Interviewer: How does an antibody grip a patch of helices and loops where greasy side chains lie among polar groups and exposed backbone? That is the problem posed by this chemoreceptor zinc-binding domain-containing protein from Candidatus Competibacteraceae.

The target sequence is: MPQLINQFINAHLQWISKLTASIYGGQIPDRDTASVDNVCALGKWIHGEGNQLHGNVKGFAELREKHRQFHLAVGQVIDLVNANKVDEAKVEMASGKFRQISGEVVNLLSRLRNSIKGVDMAQ

The starting Fv, with its heavy chain (HC) and light chain (LC), is: VH: EVKLVESGGGLVKPGGSLKLSCAASGFSISNYWMSWVRQTPEKRLEWVATILRNGGNTYSLDSVKGRFTFFRDNARNTLYLQMSSLRSEDTAMYFCSRLLSFDGEDYWGQGTLVTVSS VL: DVLMTQTPLSLPVGLGDQASISCRSSQSLLFGGLFNFLEWYLQKPGQSPKLLIYKASNRDSGVPDRFSGSGSGTDFTLKISRVEAEDLGVYYCFQSLFTPHTFGGGTKLEIK

Backbone model:
Amino acid sequence: MPQLINQFINAHLQWISKLTASIYGGQIPDRDTASVDNVCALGKWIHGEGNQLHGNVKGFAELREKHRQFHLAVGQVIDLVNANKVDEAKVEMASGKFRQISGEVVNLLSRLRNSIKGVDMAQ
Amino acid sequence: EVKLVESGGGLVKPGGSLKLSCAASGFSISNYWMSWVRQTPEKRLEWVATILRNGGNTYSLDSVKGRFTFFRDNARNTLYLQMSSLRSEDTAMYFCSRLLSFDGEDYWGQGTLVTVSS
Amino acid sequence: DVLMTQTPLSLPVGLGDQASISCRSSQSLLFGGLFNFLEWYLQKPGQSPKLLIYKASNRDSGVPDRFSGSGSGTDFTLKISRVEAEDLGVYYCFQSLFTPHTFGGGTKLEIK
């Protein structure tokens, strides 16, 4: 369980890298697949085994919703990059709504990791 | 092999105009940010402009806005720099470059010399 | 505009010596807590600049491992562990985060 959550956190940080690369002239992720919450490893777990094991826990529902919002925000950054609105994309990554949602997902994943021994995610 | 070749430099009087070209081969310029950098006689390097990919916007020095026009022809794989209202401080070797690549592998041409003198 | 200050302006060395060049920026170049958008270039006499290091510490393809970049935020260093004759020229740091992008004033590496 802790190793799996660490993998999800690492995959989340890789999204930050991918978006930063696209802002600075690198490859742009596919908008349609990047903006949905059911294709990445965390999304597959949330909608599958994770839901079956933890789906009725309050912290799990909040993680699912913030992860969905995260992928919507990823799509919005990609839209800015495709429109050549690079300065607006930088602001979203550094201090905007994307940055806020990204931080909340990491926090929720860290709480889940801390509660792996059956402690609920009430905090 | 990636290659960038600038041309169109020369001697011009203050207030004059000049058009520079940068022919690219070995990659498609449409996929990359492309830039102009100049080197003054004092050997200072100065970024001049970056043209975003896919015919996107241009970022440039304020001191050249309104005097320099930057554009690309993706079909000919060529960058252009139209200079007007030239000043003595515009005297430099002008390089085109695939600068600002996130993972390195930038490339520079050999440069073309622009001299603005009475 | 971000000011890039290089020291020293001239660096005489003997072949085989270690060389160290400093670059300081007037604003942090650390983006997203992950990337320092600082590059190092070498310009040999009669040539165009060549990328050595990107994102502060990554050697570009074909750059010998005697070149290393370090630092974060506002303070950056390029080191050459054993200077060879082919390393002579002018070294420039460059910040690629803020428009207008700006170069340092250069450091001339020369044989003493």

Designer: Every structure, gain, loss and tie here is a computational estimate, not a measurement. Numbering runs sequentially along each chain.

At the start, HC Trp33 and Phe102 and LC Phe31, Phe37 and Leu97 surround the target's Tyr24, at the end of a helix. HC Arg53 hydrogen-bonds to the target backbone at Ser22, Gly25 and Gly26.

Interviewer: Does the mutant with HC R53M+G56A and LC F31W hold the target more tightly?

Designer: Seemingly not; its predicted grip loosens. No reliable pose emerges, so I can only infer why. Methionine cannot replace the hydrogen bonds of Arg53 in CDR-H2, where Gly56 only grazes target Asn84. In CDR-L1, tryptophan may be too bulky for Phe31's place against target Thr20, Tyr24 and Met93.

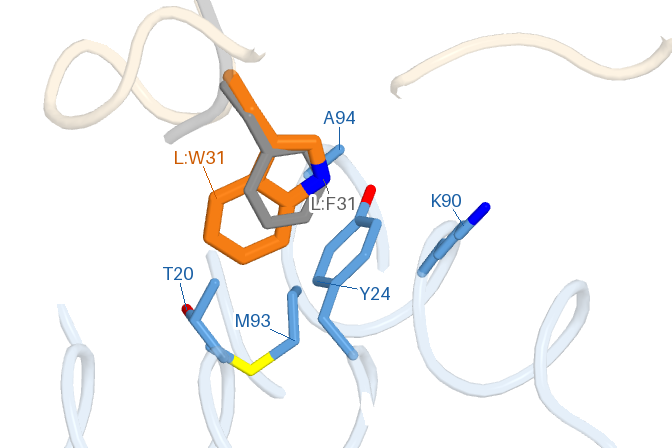
LC F31W is laid onto the earlier pose, with the old side chain gray, the new one orange, and target residues including Thr20, Tyr24 and Met93 blue. Dashes in these pictures mark polar contacts in a single prediction; some don't hold up in repeat predictions, and the text doesn't count them.

Interviewer: Following HC L99I+G104K and LC F37I, how does the binder compare with the running best?

Designer: It is predicted to bind worse. Leu99 and Gly104 in CDR-H3 have no stable target contact to lose, while Phe37 in CDR-L1 rests against target Thr20 and Tyr24. Replacing glycine could strain the loop, but the mutant's placement is uncertain and no single mutation can be blamed.

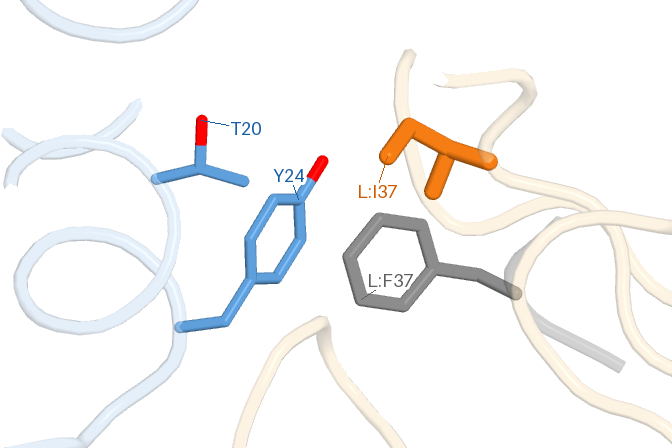
LC F37I is shown with target Thr20 and Tyr24.

Interviewer: Would HC N31G+F102K be a gain or a loss for binding?

Designer: A predicted loss. Asn31 in CDR-H1 has no lasting contact, but Phe102 in CDR-H3 covers target Thr20, Ala21 and Tyr24. A flexible, charged lysine is probably a poor substitute for a ring on that helix face, though there is no dependable pose to confirm it.

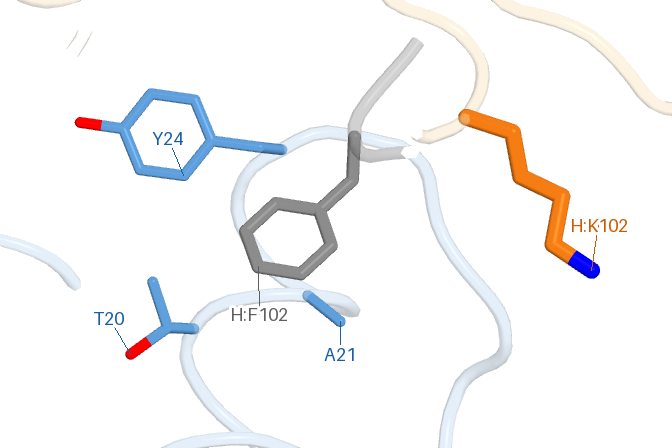
HC F102K is laid onto the earlier pose beside target Thr20, Ala21 and Tyr24.

Interviewer: Does binding get worse or better with HC N57E and LC L97E?

Designer: Better, the prediction says. In CDR-L3, Leu97 leans on target Tyr24 and bonds through its backbone to target Lys90. Glu97 trades those contacts for a hydrogen bond to Tyr24, plausibly because a carboxylate suits the tyrosine hydroxyl. Position 57 in CDR-H2 only brushes target Asn84, before and after. Nearby binder phenylalanines also gain contact with target Ile16, Ser17 and Ala94. The two mutations share the credit and carry forward.

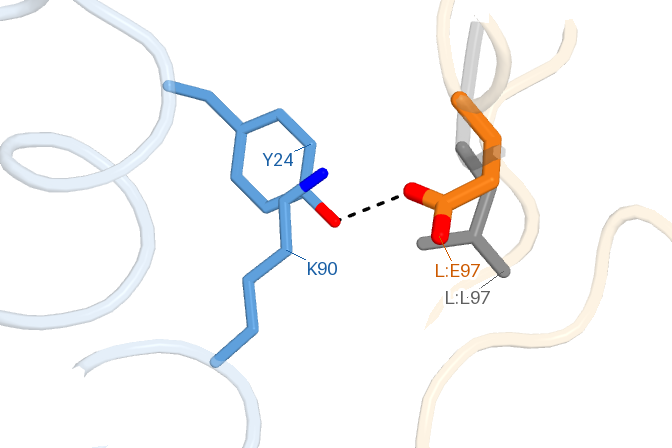
LC L97E is shown with target Tyr24 and Lys90.

Interviewer: Does adding HC L100S+S101D and LC G32I tighten the hold?

Designer: Seemingly not; the modelled grip loosens greatly. Beforehand, Leu100 in CDR-H3 grazes target Tyr24, its neighbour Ser101 has no regular partner, and the backbone of Gly32 in CDR-L1 bonds to target Arg99. The mutant cannot be placed reliably, and those sparse contacts don't explain so large a drop.

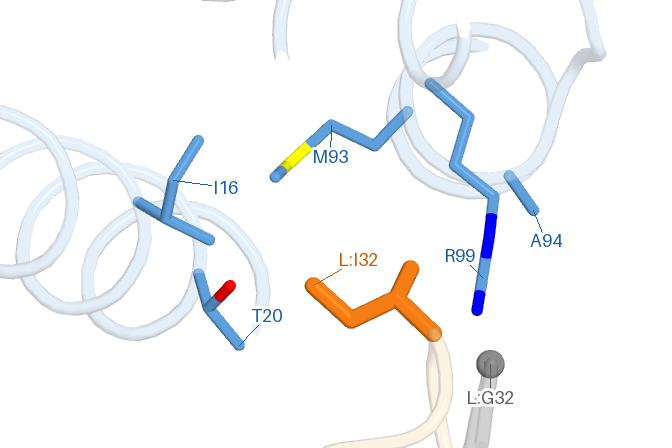
LC G32I is shown with target Met93, Ala94 and Arg99.

Interviewer: How does HC L100T+D103S with LC G32K compare with the running best?

Designer: It is expected to bind worse. In CDR-H3, Thr100 loses the faint touch on target Tyr24, and Ser103 skims target Ala21 as aspartate does. LC Lys32 keeps the backbone bond to target Arg99 and adds contact with Ala94, while HC Ser101 gains a bond to target Gly26's backbone. Lysine's positive charge near Arg99 may be a cost, but the contacts alone don't account for the loss.

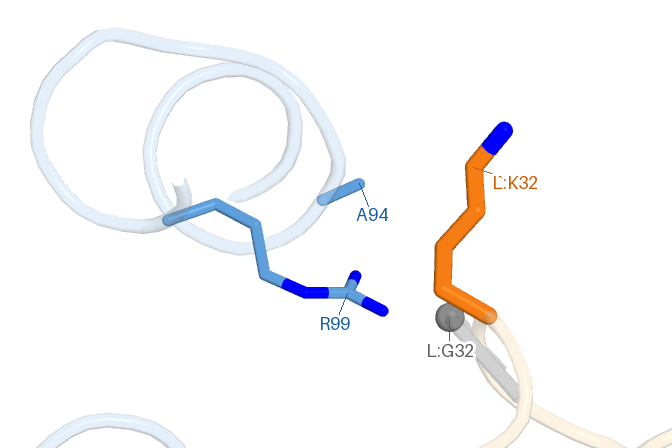
LC G32K is shown with target Ala94 and Arg99.

Interviewer: Would HC S101D with LC G32I+F37I be a gain or a loss?

Designer: A computed gain. LC Ile32 keeps the backbone bond to target Arg99 and settles against Met93 and Ala94, giving that nonpolar helix surface a partner glycine cannot supply. LC Ile37 still meets target Tyr24, and HC Asp101, like serine, has no stable contact. HC Phe102 and LC Phe31 regain contact with Tyr24, though they give up target Ser17 and Ala94 respectively, and LC Glu97 forms a salt bridge with target Lys90.

All three mutations carry forward. Each also appears in an earlier losing mutant, so a failed combination doesn't condemn its parts.

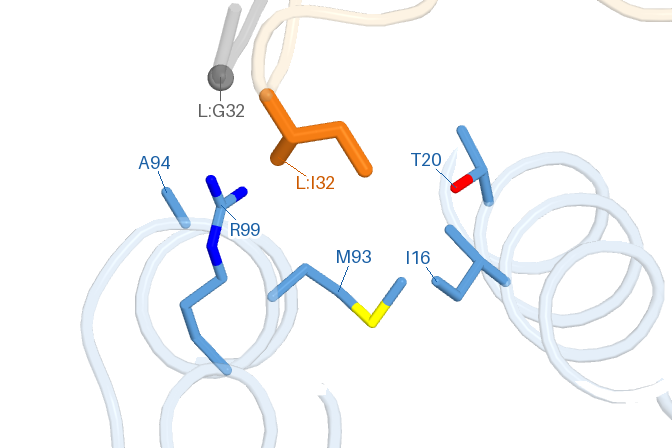
LC G32I is shown among target Ile16, Thr20, Met93, Ala94 and Arg99.

Interviewer: Is binding worse or better with HC L99I+D103G and LC F98H?

Designer: Most likely neither, by prediction. HC Gly103 swaps a faint touch on target Ala21 for a backbone-to-backbone hydrogen bond with Tyr24, and HC Leu100 gains a similar bond with target Gly26. HC Ile99 just reaches the target, while position 98 in CDR-L3 stays uninvolved. However, HC Arg53 loses its bond to target Ser22 and its packing against Gly25, and HC Phe102 leaves Tyr24. These changes may cancel, and the running best stands.

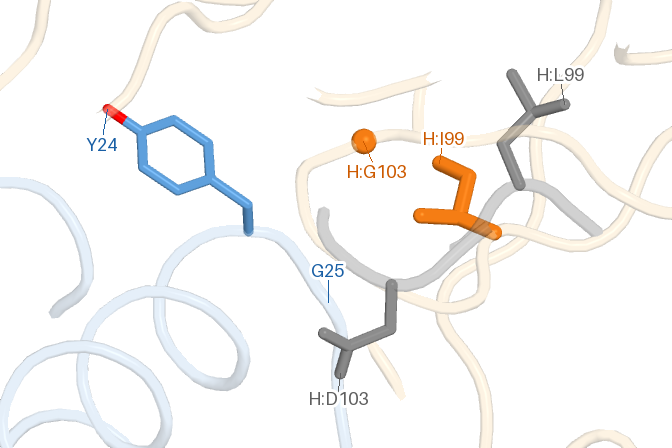
HC L99I+D103G is shown near target Tyr24 and Gly25, with the old binder laid onto the new pose.

Interviewer: Does LC I32V+L34E hold on more tightly?

Designer: Seemingly not; the predicted hold weakens. In CDR-L1, Val32 still meets target Met93 and Ala94 but lacks the backbone bond to Arg99. Glu34 loses leucine's light touch on target Ile16, an unpromising neighbour for a charge. Either could matter, and a new contact between HC Asp101 and target Gly26 apparently doesn't compensate.

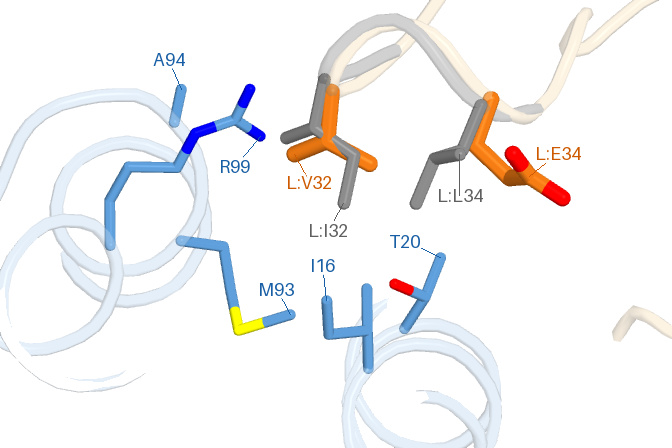
LC I32V+L34E is shown with target Ile16, Met93, Ala94 and Arg99.

Interviewer: Following HC E57T+L100A+D103G, how does the binder compare with the running best?

Designer: It binds comparably in the model. Like glutamate, Thr57 touches and hydrogen-bonds to target Asn84, suggesting that this contact needs no charge. Ala100, like leucine, only skims the target, and Gly103 again bonds to target Tyr24's backbone. HC Asn54 gains a bond to target Asn82's backbone and HC Asp101 meets target Ala21, but HC Arg53 and Phe102 suffer the same losses as in the earlier Gly103 mutant. Nothing carries forward.

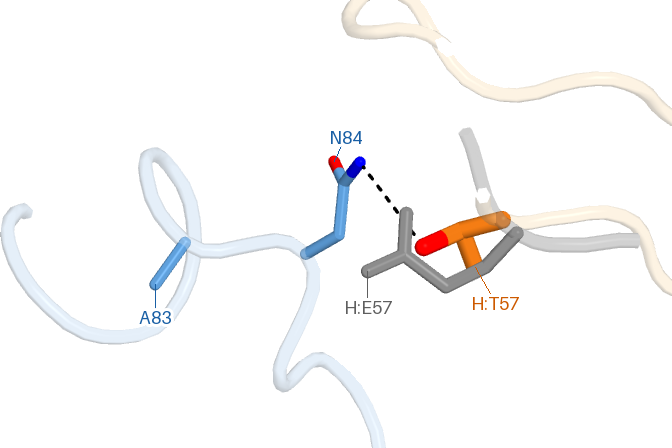
HC E57T is shown with target Ala83 and Asn84.

Interviewer: Would HC F102H+D103G be a gain or a loss?

Designer: A loss, as modelled. His102 keeps none of phenylalanine's packing against target Thr20, Ala21 and Tyr24, and here Gly103 finds no backbone partner. HC Trp33 also loses target Ile23, and HC Glu57 its bond to target Asn84. Together with the lysine mutant, this suggests that HC position 102 prefers a nonpolar ring.

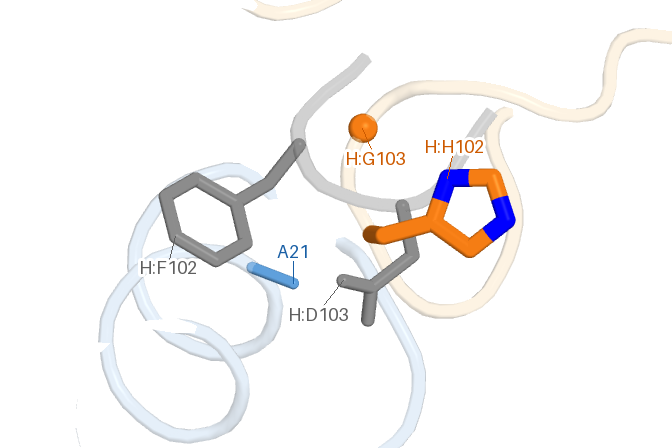
HC F102H+D103G is shown near target Ala21, with the old binder laid onto the new pose.

Interviewer: Does binding get worse or better with HC D103K and LC F35L?

Designer: Far worse, according to the prediction. Phe35 in CDR-L1 spans target Ser17 and Thr20, whereas leucine reaches only Thr20. HC Lys103 loses the slight contact with target Ala21. HC Trp33 and Arg53 shed contacts too, so the smaller side chain, the charge reversal or both may unsettle the wider interface.

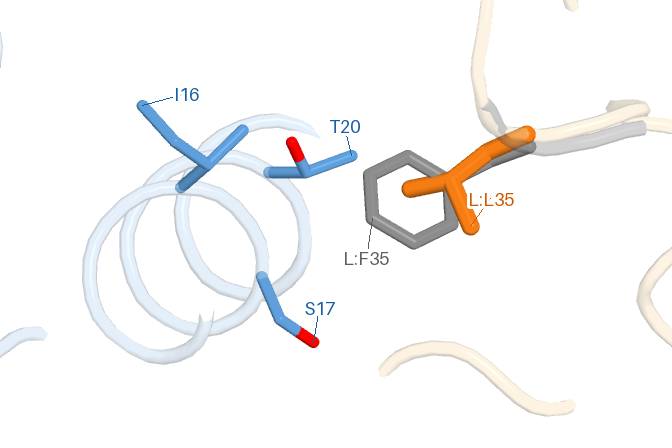
LC F35L is shown with target Ile16, Ser17 and Thr20.

Interviewer: Does HC E57H with LC F35L+E97D grip more tightly?

Designer: Seemingly not; the computed grip is much looser. HC His57 lets go of target Asn84, and LC Leu35 again misses target Ser17. LC Asp97 keeps the hydrogen bonds to target Tyr24 and Lys90 but loses the salt bridge, probably because it is one carbon shorter than glutamate. The three effects can't be separated.

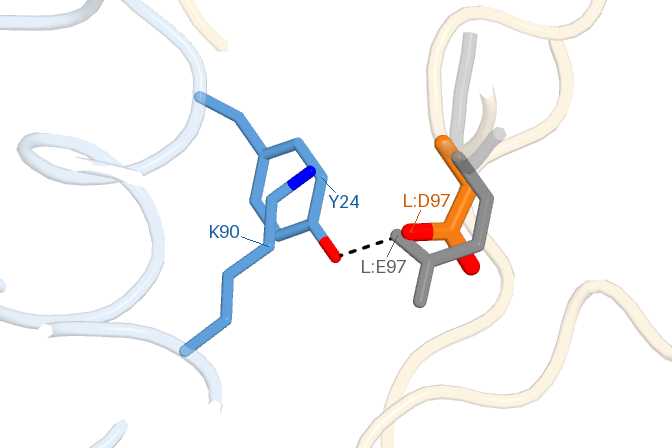
LC E97D is shown with target Tyr24 and Lys90.

Interviewer: How does HC R53D+L100I with LC F31Y compare with the running best?

Designer: It is predicted to bind far worse, and no trustworthy pose emerges. In the running best, HC Arg53 donates hydrogen bonds to the target backbone at Ser22 and Gly26 and lies against Gly25 and Ile28. Aspartate has neither the donors nor the reach. LC Tyr31 adds a hydroxyl that may not fit among target Thr20, Tyr24, Lys90 and Met93. HC Leu100 has only glancing contacts to lose.

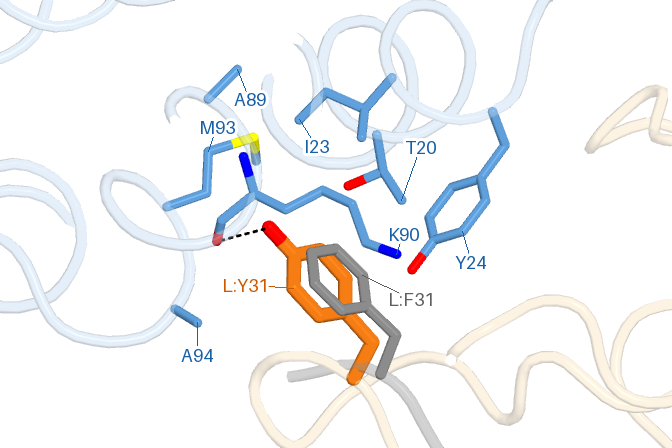
LC F31Y is shown with target Thr20, Tyr24, Lys90 and Met93.

Interviewer: Would HC L99I+L100S+D103G be a gain or a loss?

Designer: A predicted gain, and all three are kept. Gly103 trades aspartate's brush with target Ala21 for the backbone bond to Tyr24, while Ile99 and Ser100 lightly touch target Tyr24 and Gly25. HC Asp101 gains packing against Ala21 and LC Glu97 against Tyr24, although the familiar losses at HC Arg53 and Phe102 recur.

Glycine may let CDR-H3 bend toward the target, but the same bond appears in both tied mutants, and Ser100 appears in a heavy loser. The benefit seems to depend on the combination, and the contacts don't fully explain it.

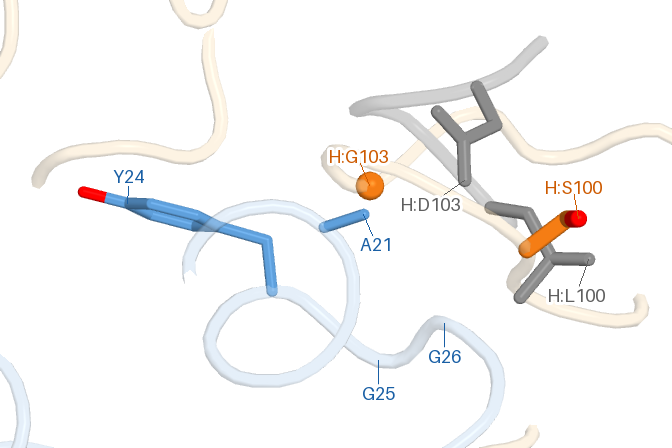
HC L100S+D103G is shown with target Ala21, Tyr24, Gly25 and Gly26.

Interviewer: Which design is best overall?

Designer: The one carrying HC N57E+L99I+L100S+S101D+D103G and LC G32I+F37I+L97E. It is predicted to bind far better than the start, with a confidently modelled interface.

Its sequence is: VH: EVKLVESGGGLVKPGGSLKLSCAASGFSISNYWMSWVRQTPEKRLEWVATILRNGGETYSLDSVKGRFTFFRDNARNTLYLQMSSLRSEDTAMYFCSRISDFGGEDYWGQGTLVTVSS VL: DVLMTQTPLSLPVGLGDQASISCRSSQSLLFIGLFNILEWYLQKPGQSPKLLIYKASNRDSGVPDRFSGSGSGTDFTLKISRVEAEDLGVYYCFQSEFTPHTFGGGTKLEIK

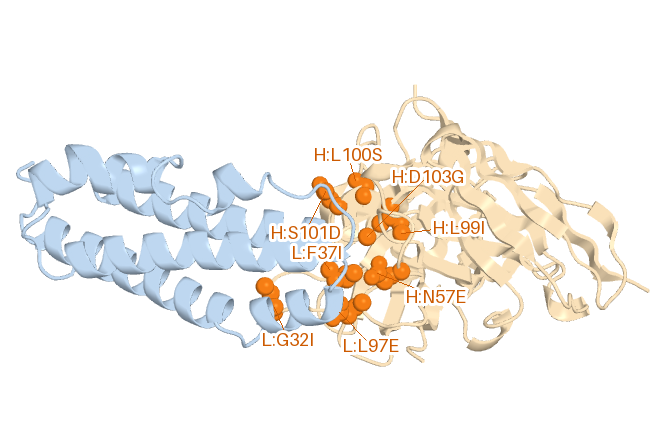
The final complex shows the target in pale blue and the binder in pale orange, with side chains that differ from the start as orange spheres.

Interviewer: So what does this target want from a binder?

Designer: The predictions favor nonpolar cover for its helices. HC Trp33 and Phe102 and LC Phe31 and Phe35 lay aromatic rings along the target from Ile16 to Tyr24. Isoleucine suffices at LC 37 against Tyr24, and another at LC 32 covers target Met93 and Ala94.

They also favor polar partners with enough reach: arginine at HC 53 for the target backbone at Gly25 and Gly26, a hydrogen-bonding glutamate or perhaps threonine at HC 57 for target Asn84, and glutamate at LC 97 for target Tyr24 and Lys90. Glycine at HC 103 is favored in company with HC Ile99 and Ser100.

Since the mutations come in groups, the warnings are tentative. The predictions lean against replacing HC Arg53, putting polar residues at HC 102, enlarging LC Phe31, shrinking LC Phe35 or Glu97, and adding lysine to CDR-H3 or LC 32.